Mutating a nanobody against a Chitinophagaceae receiver domain

The target is a response regulator receiver domain-containing protein from Chitinophagaceae: MPLPQPTKILYVDDDMDDRYFMSLSITETGTNADLVCASNGADAIEYLNSINTSDLPALIILDLNMPKWDGTETLHYLKKQPHLADIPVVILTTSNSNADREKCALLGASSYYTKPYRFDEYKQIINSFGSILAHS

The starting binder is this nanobody: QVQLVESGGGLVQAGGSLRLSCAASGFTISSALMGWYRQAPGKQRELVAAITPGGRALYADFVEGRFTISRGNAKNTVYLQMNSLSVEDTAVYYCATLELLPPGIPKTYWGQGTQVTVSS

Backbone model:
């Protein structure tokens, strides 16, 4: 009997420490997911445009503070592209400002989380992805 | 070739301290996520602590401030200082590294483990 195909998740963040913590958290929660990382919005978009529609990620996790294309520019672009607009986008960033939360919601983000300090908080965030993926 | 060798385990009385070491070869620990895990008999392996290349640490809640992860880049070694040990800390402790392959796909390497036994 073949194993279920892992869910593909794209994580866009220029900070290697944060990419390591996301990878660790997915492993430690036992989530059946393949994490693909990109270090900026331009590289993320190039990746998304290089793959077949059947291979698109089921979820994009996006940091706001990145060089070149910041996360709000990236979010806006993703939601304007018909072939990408239906992919849920979750914001995971250091900013806890209401202005950033409201802007991302208006641009079409599915959820907004502040980057946590503790591993159990990462687990909570990862576990919340099940609800997001169930509605896609 | 990646190799991780743990040492420093042993028998200690409750309330005591131990320092675990993990010597790495085949890569530079300053460029990788390093972690300590533990597995008690009949239980699943669980994360104890992790440290990133940037020096940021995460701890499991059960650590409760008693353990500290650190690294000595000159010795290519990662440490776990364990204080205020209790019987519940009895387990085999494993060192691990998480490598991000392009395009950021994770791959995990493990040591063979070192036994920590806390007597009451």
């Amino acid at each position: 009997m073949p194993l279920p195909q892992p869910t593909k998740i794209l994580y866009v963040d220029d900070d290697m420490d944060d990419r390591y913590f996301m990878s660790l958290s997915i492993t430690e929660t036992g989530t059946n997911a393949d994490l693909v990382c990109a270090s900026n919005g331009a590289d993320a978009i190039e990746y998304l445009n290089s793959i077949n529609t059947s291979d698109l990620p089921a979820l994009i996790i996006l940091d706001l503070n990145m060089p070149k294309w910041d996360g709000t520019e990236t979010l806006h672009y993703l939601k304007k592209q018909p072939h990408l607009a239906d992919i849920p986008v979750v914001i995971l960033t250091t900013s806890n400002s209401n202005a950033d939360r409201e802007k991302c919601a208006l641009l079409g983000a599915s959820s907004y989380y502040t980057k946590p300090y503790r591993f159990d908080e990462y687990k909570q965030i990862i576990n919340s992805f099940g609800s997001i993926l169930a509605h896609s | 070739q990646v190799q991780l060798v743990e040492s420093g385990g042993g028998l200690v009385q409750a309330g005591g301290s131990l320092r675990l070491s993990c010597a790495a070869s085949g890569f530079t620990i300053s460029s990788a996520l390093m972690g300590w895990y533990r597995q008690a008999p009949g239980k699943q392996r669980e994360l104890v602590a992790a440290i990133t290349p940037g020096g940021r640490a995460l701890y499991a809640d059960f650590v409760e401030g008693r353990f500290t992860i650190s690294r000595g880049n000159a010795k290519n070694t990662v440490y776990l200082q364990m204080n205020s040990l209790s019987v519940e800390d009895t387990a085999v402790y494993y060192c691990a590294t998480l490598e991000l392959l392009p395009p950021g796909i994770p791959k995990t390497y493990w040591g063979q483990g070192t036994q920590v036994t806390v007597s009451s």

Both chains are numbered sequentially, without antibody numbering. The largely helical target site has a hydrophobic middle (Tyr20, Phe21, Leu24, Phe119), flanked by an acidic cluster (Asp15, Asp17, Asp18) and a strand from Asp34 to Cys37. The nanobody's CDR2 loop faces the acids, and CDR3 reaches toward the strand. All structures and binding effects here are predicted, not measured.

The first candidate puts tyrosine in place of Gly104 and histidine in place of Pro106. In CDR3, the glycine grazes the target strand and the proline rests on target Ser23. Computed binding is essentially unchanged, so the starting design stays. The tyrosine only brushes target Leu35 and the histidine finds no steady partner, while binder Ile105 takes over at Ser23, perhaps compensating.

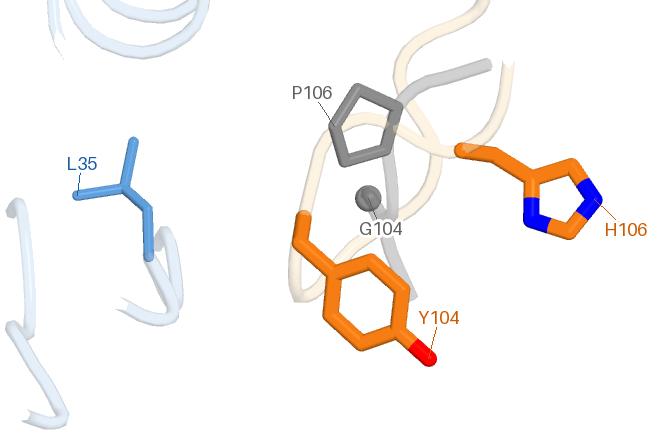
Tyrosine in place of Gly104 and histidine in place of Pro106 near target Leu35, with old side chains overlaid in gray, new ones orange and the target blue. In every panel, a dashed line is a polar contact in that particular model; the text goes by what most predictions agree on, which may be fewer bonds.

Next come leucine in place of Glu99, glycine in place of Pro103 and tryptophan in place of Pro106. The originals respectively skim target Tyr20, hold the strand at Val36 and Cys37, and touch Ser23. Computed binding drops sharply. No reliable pose emerges, possibly because removing two prolines loosens CDR3.

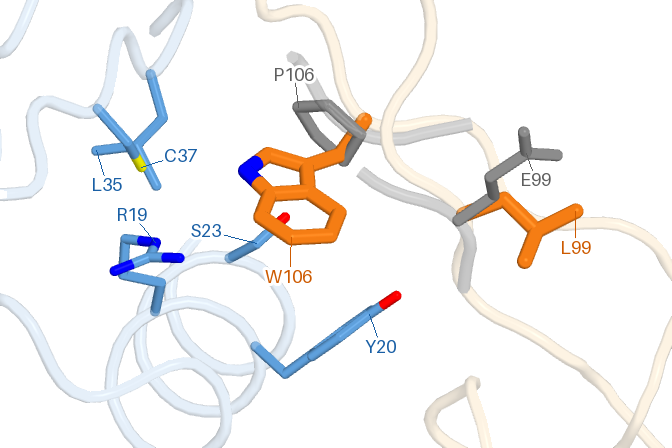
Tryptophan in place of Pro106 and leucine in place of Glu99, with target Tyr20 and Ser23.

Tryptophan in place of Leu33 and tyrosine in place of Leu98 change CDR1 and CDR3 residues that both contact target Tyr20 and Leu24. The calculation strongly disfavors the pair. The binder cannot be placed confidently, and the rings may be too bulky for this patch.

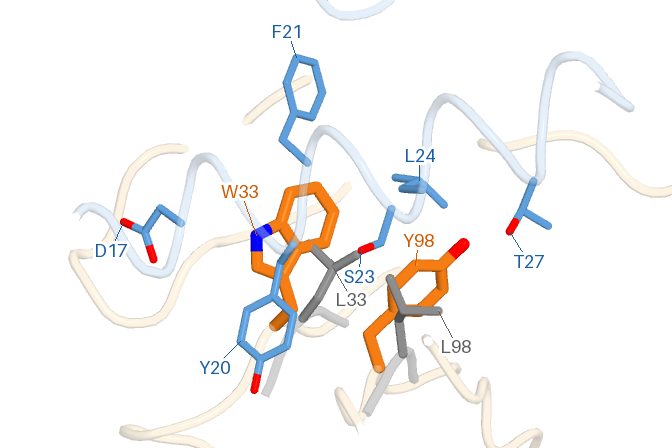
Tryptophan in place of Leu33 and tyrosine in place of Leu98, with target Tyr20 and Leu24.

Isoleucine in place of Leu33, on that same patch, comes with aspartate in place of Gly54, whose backbone hydrogen-bonds to target Asp17. This is predicted to weaken binding greatly. There is no dependable pose, but repulsion from the target's acids is a plausible cause.

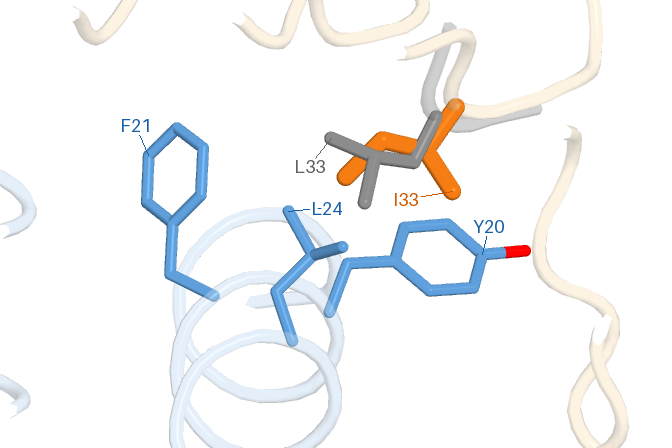
Isoleucine in place of Leu33, with target Tyr20, Phe21 and Leu24.

In CDR2, glycine in place of Thr52 accompanies lysine in place of Arg56. Both originals touch target Asp17 and Phe21; the threonine hydrogen-bonds to Asp17, and the arginine forms a salt bridge with Asp18. Computed binding goes up, making this the running best. The lysine bridges both target Asp15 and Asp18, the backbones of binder Gly55 and Lys56 bond to target Asp17, and binder Leu33 reaches target Phe21. Removing the threonine may let the loop settle around Asp17, though neither mutation is tested alone.

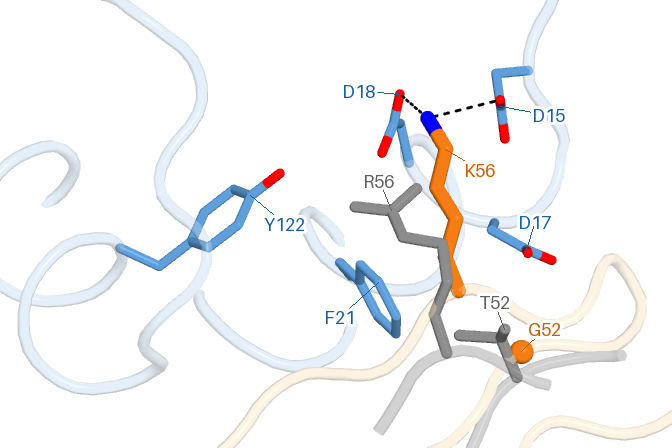
Glycine in place of Thr52 and lysine in place of Arg56, with target Asp15, Asp17 and Asp18.

From there, arginine in place of Gly54 and phenylalanine in place of Lys56 alter two residues bonded to the acidic cluster. The change is predicted to destabilize the complex severely. Both keep their backbone bonds to target Asp17, and the arginine pairs with Asp15, but the lysine's salt bridges vanish. A positive charge at 54 apparently cannot substitute.

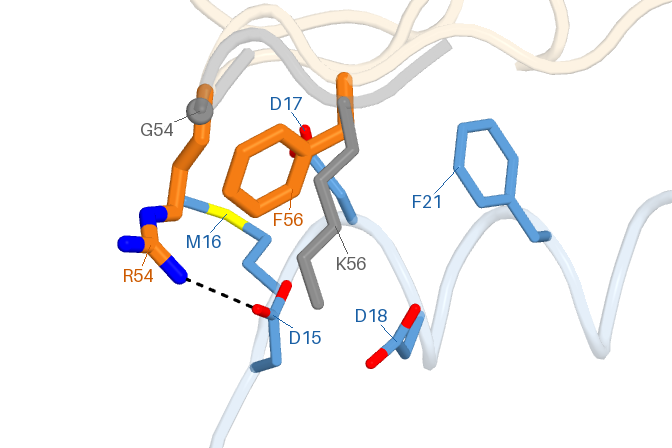
Arginine in place of Gly54 and phenylalanine in place of Lys56, with target Asp15, Asp17 and Phe21.

Another candidate has leucine in place of Pro53, tyrosine in place of Gly55 and valine in place of Leu58. The proline touches target Met16 and Tyr20, the glycine bonds to Asp17, and Leu58 nestles among target Phe21, Phe119 and Tyr122. Computed binding falls steeply. With no trustworthy pose, a distorted turn and poorer hydrophobic filling are both possible.

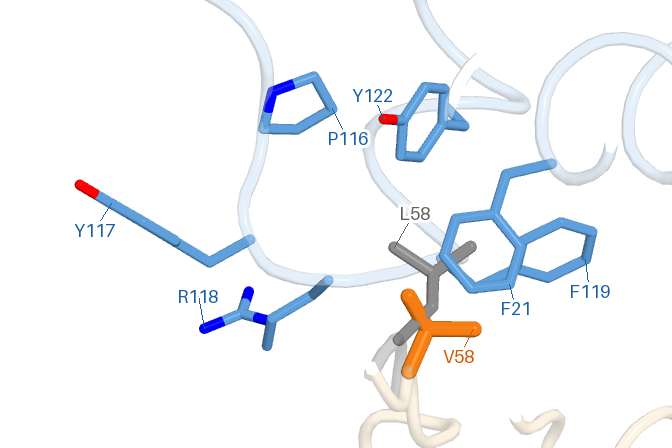
Valine in place of Leu58, with target Phe21, Phe119 and Tyr122.

Threonine returns in place of Gly52, which grazes target Asp17 and Phe21, alongside valine in place of Glu99 and aspartate in place of Pro102, neither a steady contact. The set is heavily disfavored by the calculation. The threonine regains its hydrogen bond, but the pose shifts and binder Gly55 and Lys56 lose their backbone bonds to target Asp17. Those may matter more than the threonine's own.

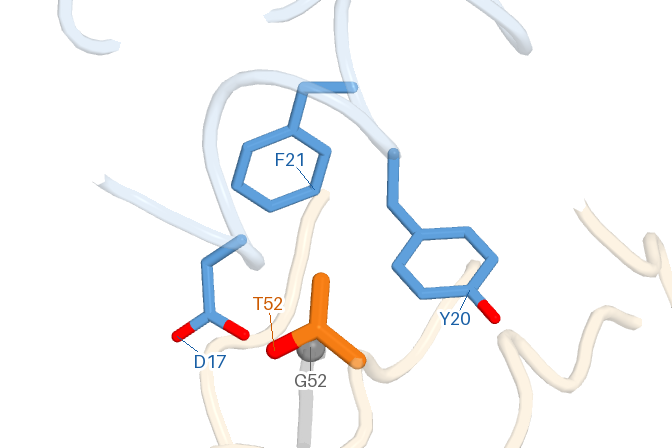
Threonine in place of Gly52, with target Asp17 and Phe21.

The next mutations are threonine in place of Ala57, glycine in place of Ile105 and asparagine in place of Pro106. The alanine skims target Phe21 and Tyr117, and the others have no steady contact in the running best. The combination is predicted to strengthen binding and is carried forward. The glycine's backbone bonds to target Asp34 and Leu35, and the asparagine to Ser23 and Thr27. Since the threonine remains peripheral, the gain probably comes from CDR3, although no mutation is isolated.

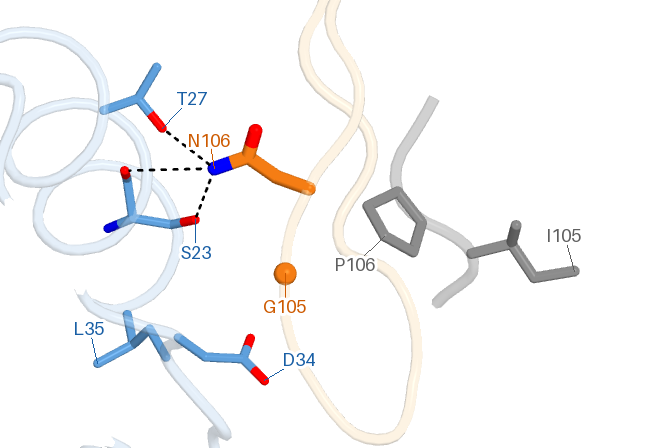
Glycine in place of Ile105 and asparagine in place of Pro106, old binder overlaid, with target Ser23, Thr27, Asp34 and Leu35.

Tyrosine in place of Gly52, arginine in place of Lys56 and isoleucine in place of Pro103 follow. The glycine lies near target Phe21, the lysine bridges Asp15 and Asp18, and the proline now just brushes the strand. Computed binding goes far down. No pose is convincing; the tyrosine may crowd CDR2 off the helix.

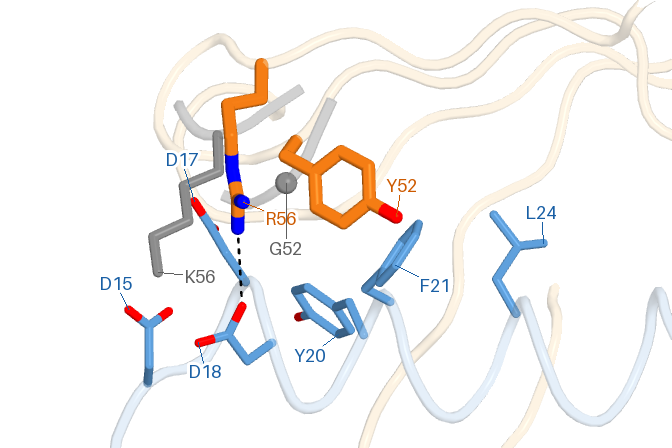
Tyrosine in place of Gly52 and arginine in place of Lys56, with target Asp17, Asp18 and Phe21.

Arginine in place of Leu33, tyrosine in place of Gly52 and aspartate in place of Pro53 rework the surface covering target Met16, Tyr20, Phe21 and Leu24. They are predicted to destabilize the complex greatly. The pose is unresolved, but burying charges and extra bulk against hydrophobic residues is likely costly.

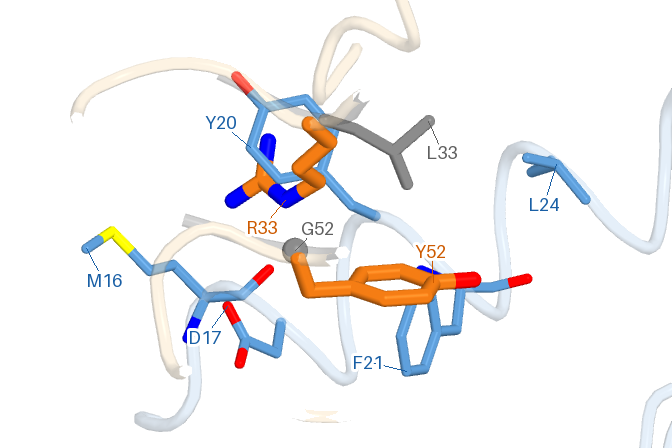
Arginine in place of Leu33 and tyrosine in place of Gly52, laid onto the earlier pose near target Tyr20 and Phe21.

Histidine in place of Lys56, alanine in place of Pro103 and aspartate in place of Asn106 affect the salt bridges, a light strand contact and the bonds to target Ser23 and Thr27. Predicted binding is much weaker. The histidine forms no salt bridge, the alanine leaves the strand, and the aspartate bonds only to Ser23. These lost polar contacts probably explain the decline.

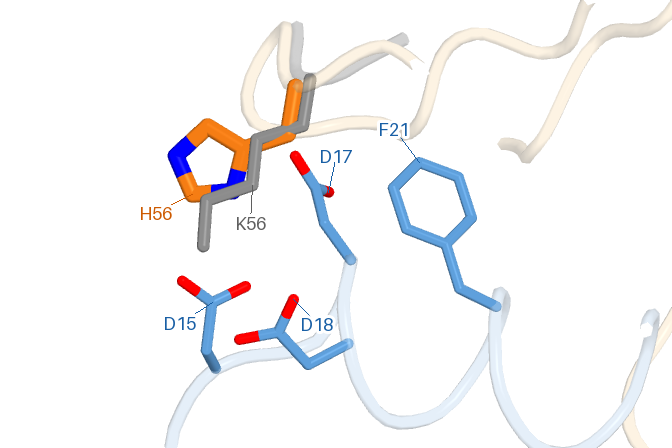
Histidine in place of Lys56, with target Asp15, Asp17 and Asp18.

The following candidate carries leucine in place of Pro53, aspartate in place of Leu58 and proline in place of Gly104. The originals respectively meet target Met16 and Tyr20, sit among the aromatics around Phe119, and skim the strand. The calculation strongly disfavors it. No reliable pose shows why, though a carboxylate should suit those aromatics poorly.

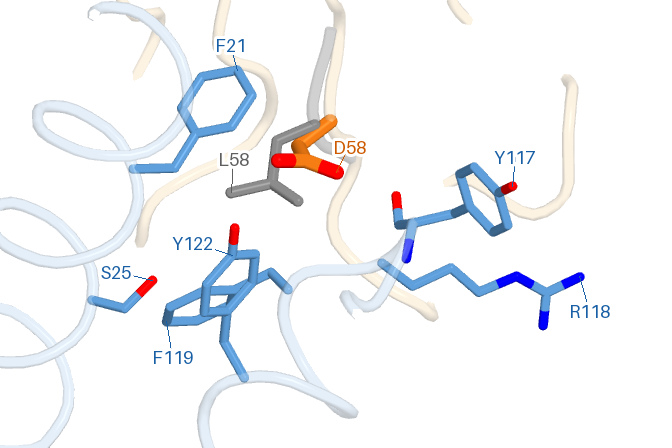
Aspartate in place of Leu58, laid onto the earlier pose near target Phe21, Phe119 and Tyr122.

Tryptophan in place of Leu33, lysine in place of Gly52 and asparagine in place of Pro53 revisit the residues over target Tyr20 and Phe21. Computed binding plunges. The binder's placement is uncertain, and crowding is again a reasonable guess.

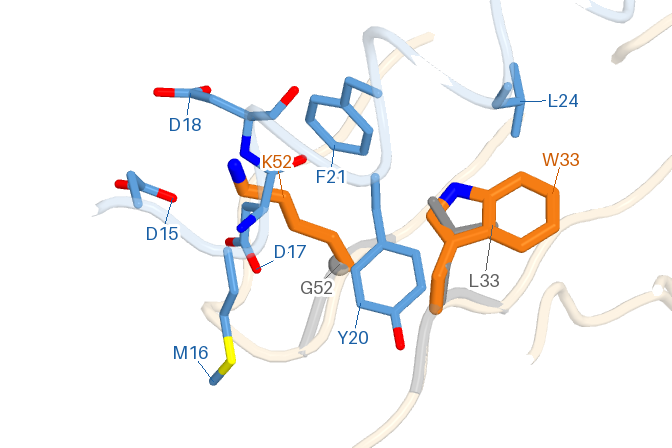
Tryptophan in place of Leu33 and lysine in place of Gly52, laid onto the earlier pose near target Tyr20 and Phe21.

Valine in place of Gly52 and alanine in place of Leu58 change a light contact with target Phe21 and a broad one with the aromatics. The pair is predicted to weaken binding substantially. The valine touches target Asp17 and Phe21, but the alanine reaches only Phe119, and binder Tyr37 loses its hydrogen bond to target Glu28. Alanine seems too short to fill the space.

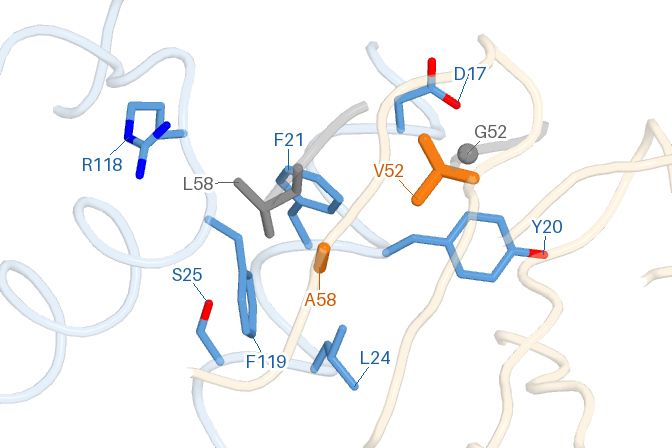
Valine in place of Gly52 and alanine in place of Leu58, with target Asp17, Phe21 and Phe119.

Leucine in place of Pro53, which lies against target Met16 and Tyr20, joins aspartate in place of Gly54, a partner of target Asp17. Computed binding goes down sharply. The leucine keeps the proline's contacts, but the aspartate sits near target Asp15 and Asp17, and binder Gly55 and Lys56 lose their backbone bonds. Charge repulsion likely disturbs the loop.

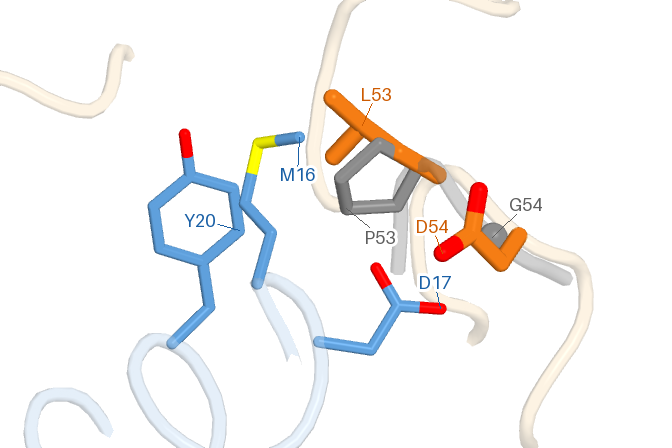
Leucine in place of Pro53 and aspartate in place of Gly54, with target Met16, Asp17 and Tyr20.

The overall best carries Gly52, Lys56, Thr57, Gly105 and Asn106. Its interface is confidently modelled, and it is predicted to bind far better than the start: QVQLVESGGGLVQAGGSLRLSCAASGFTISSALMGWYRQAPGKQRELVAAIGPGGKTLYADFVEGRFTISRGNAKNTVYLQMNSLSVEDTAVYYCATLELLPPGGNKTYWGQGTQVTVSS

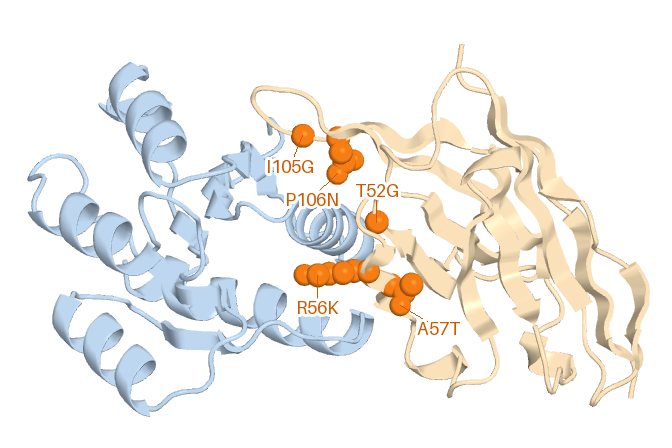
The final complex, with the target pale blue, the binder pale orange and mutated side chains as orange spheres.

Against this target, the predictions favor a CDR2 that offers its backbone at 54 to 56 to target Asp17, with glycine at 52 and a lysine at 56 that reaches target Asp15 and Asp18. They favor keeping the medium-sized hydrophobic binder residues Leu33, Pro53, Leu58 and Leu98 over the target's nonpolar middle. In CDR3, they favor glycine at 105 along the strand and a neutral amide at 106 beside target Ser23 and Thr27. They disfavor designs with an acid at 54, bulk at 52, large rings at 33 and 98, no positive charge at 56, or a small or charged residue at 58. Because the mutations come in groups, each single-position preference remains an inference.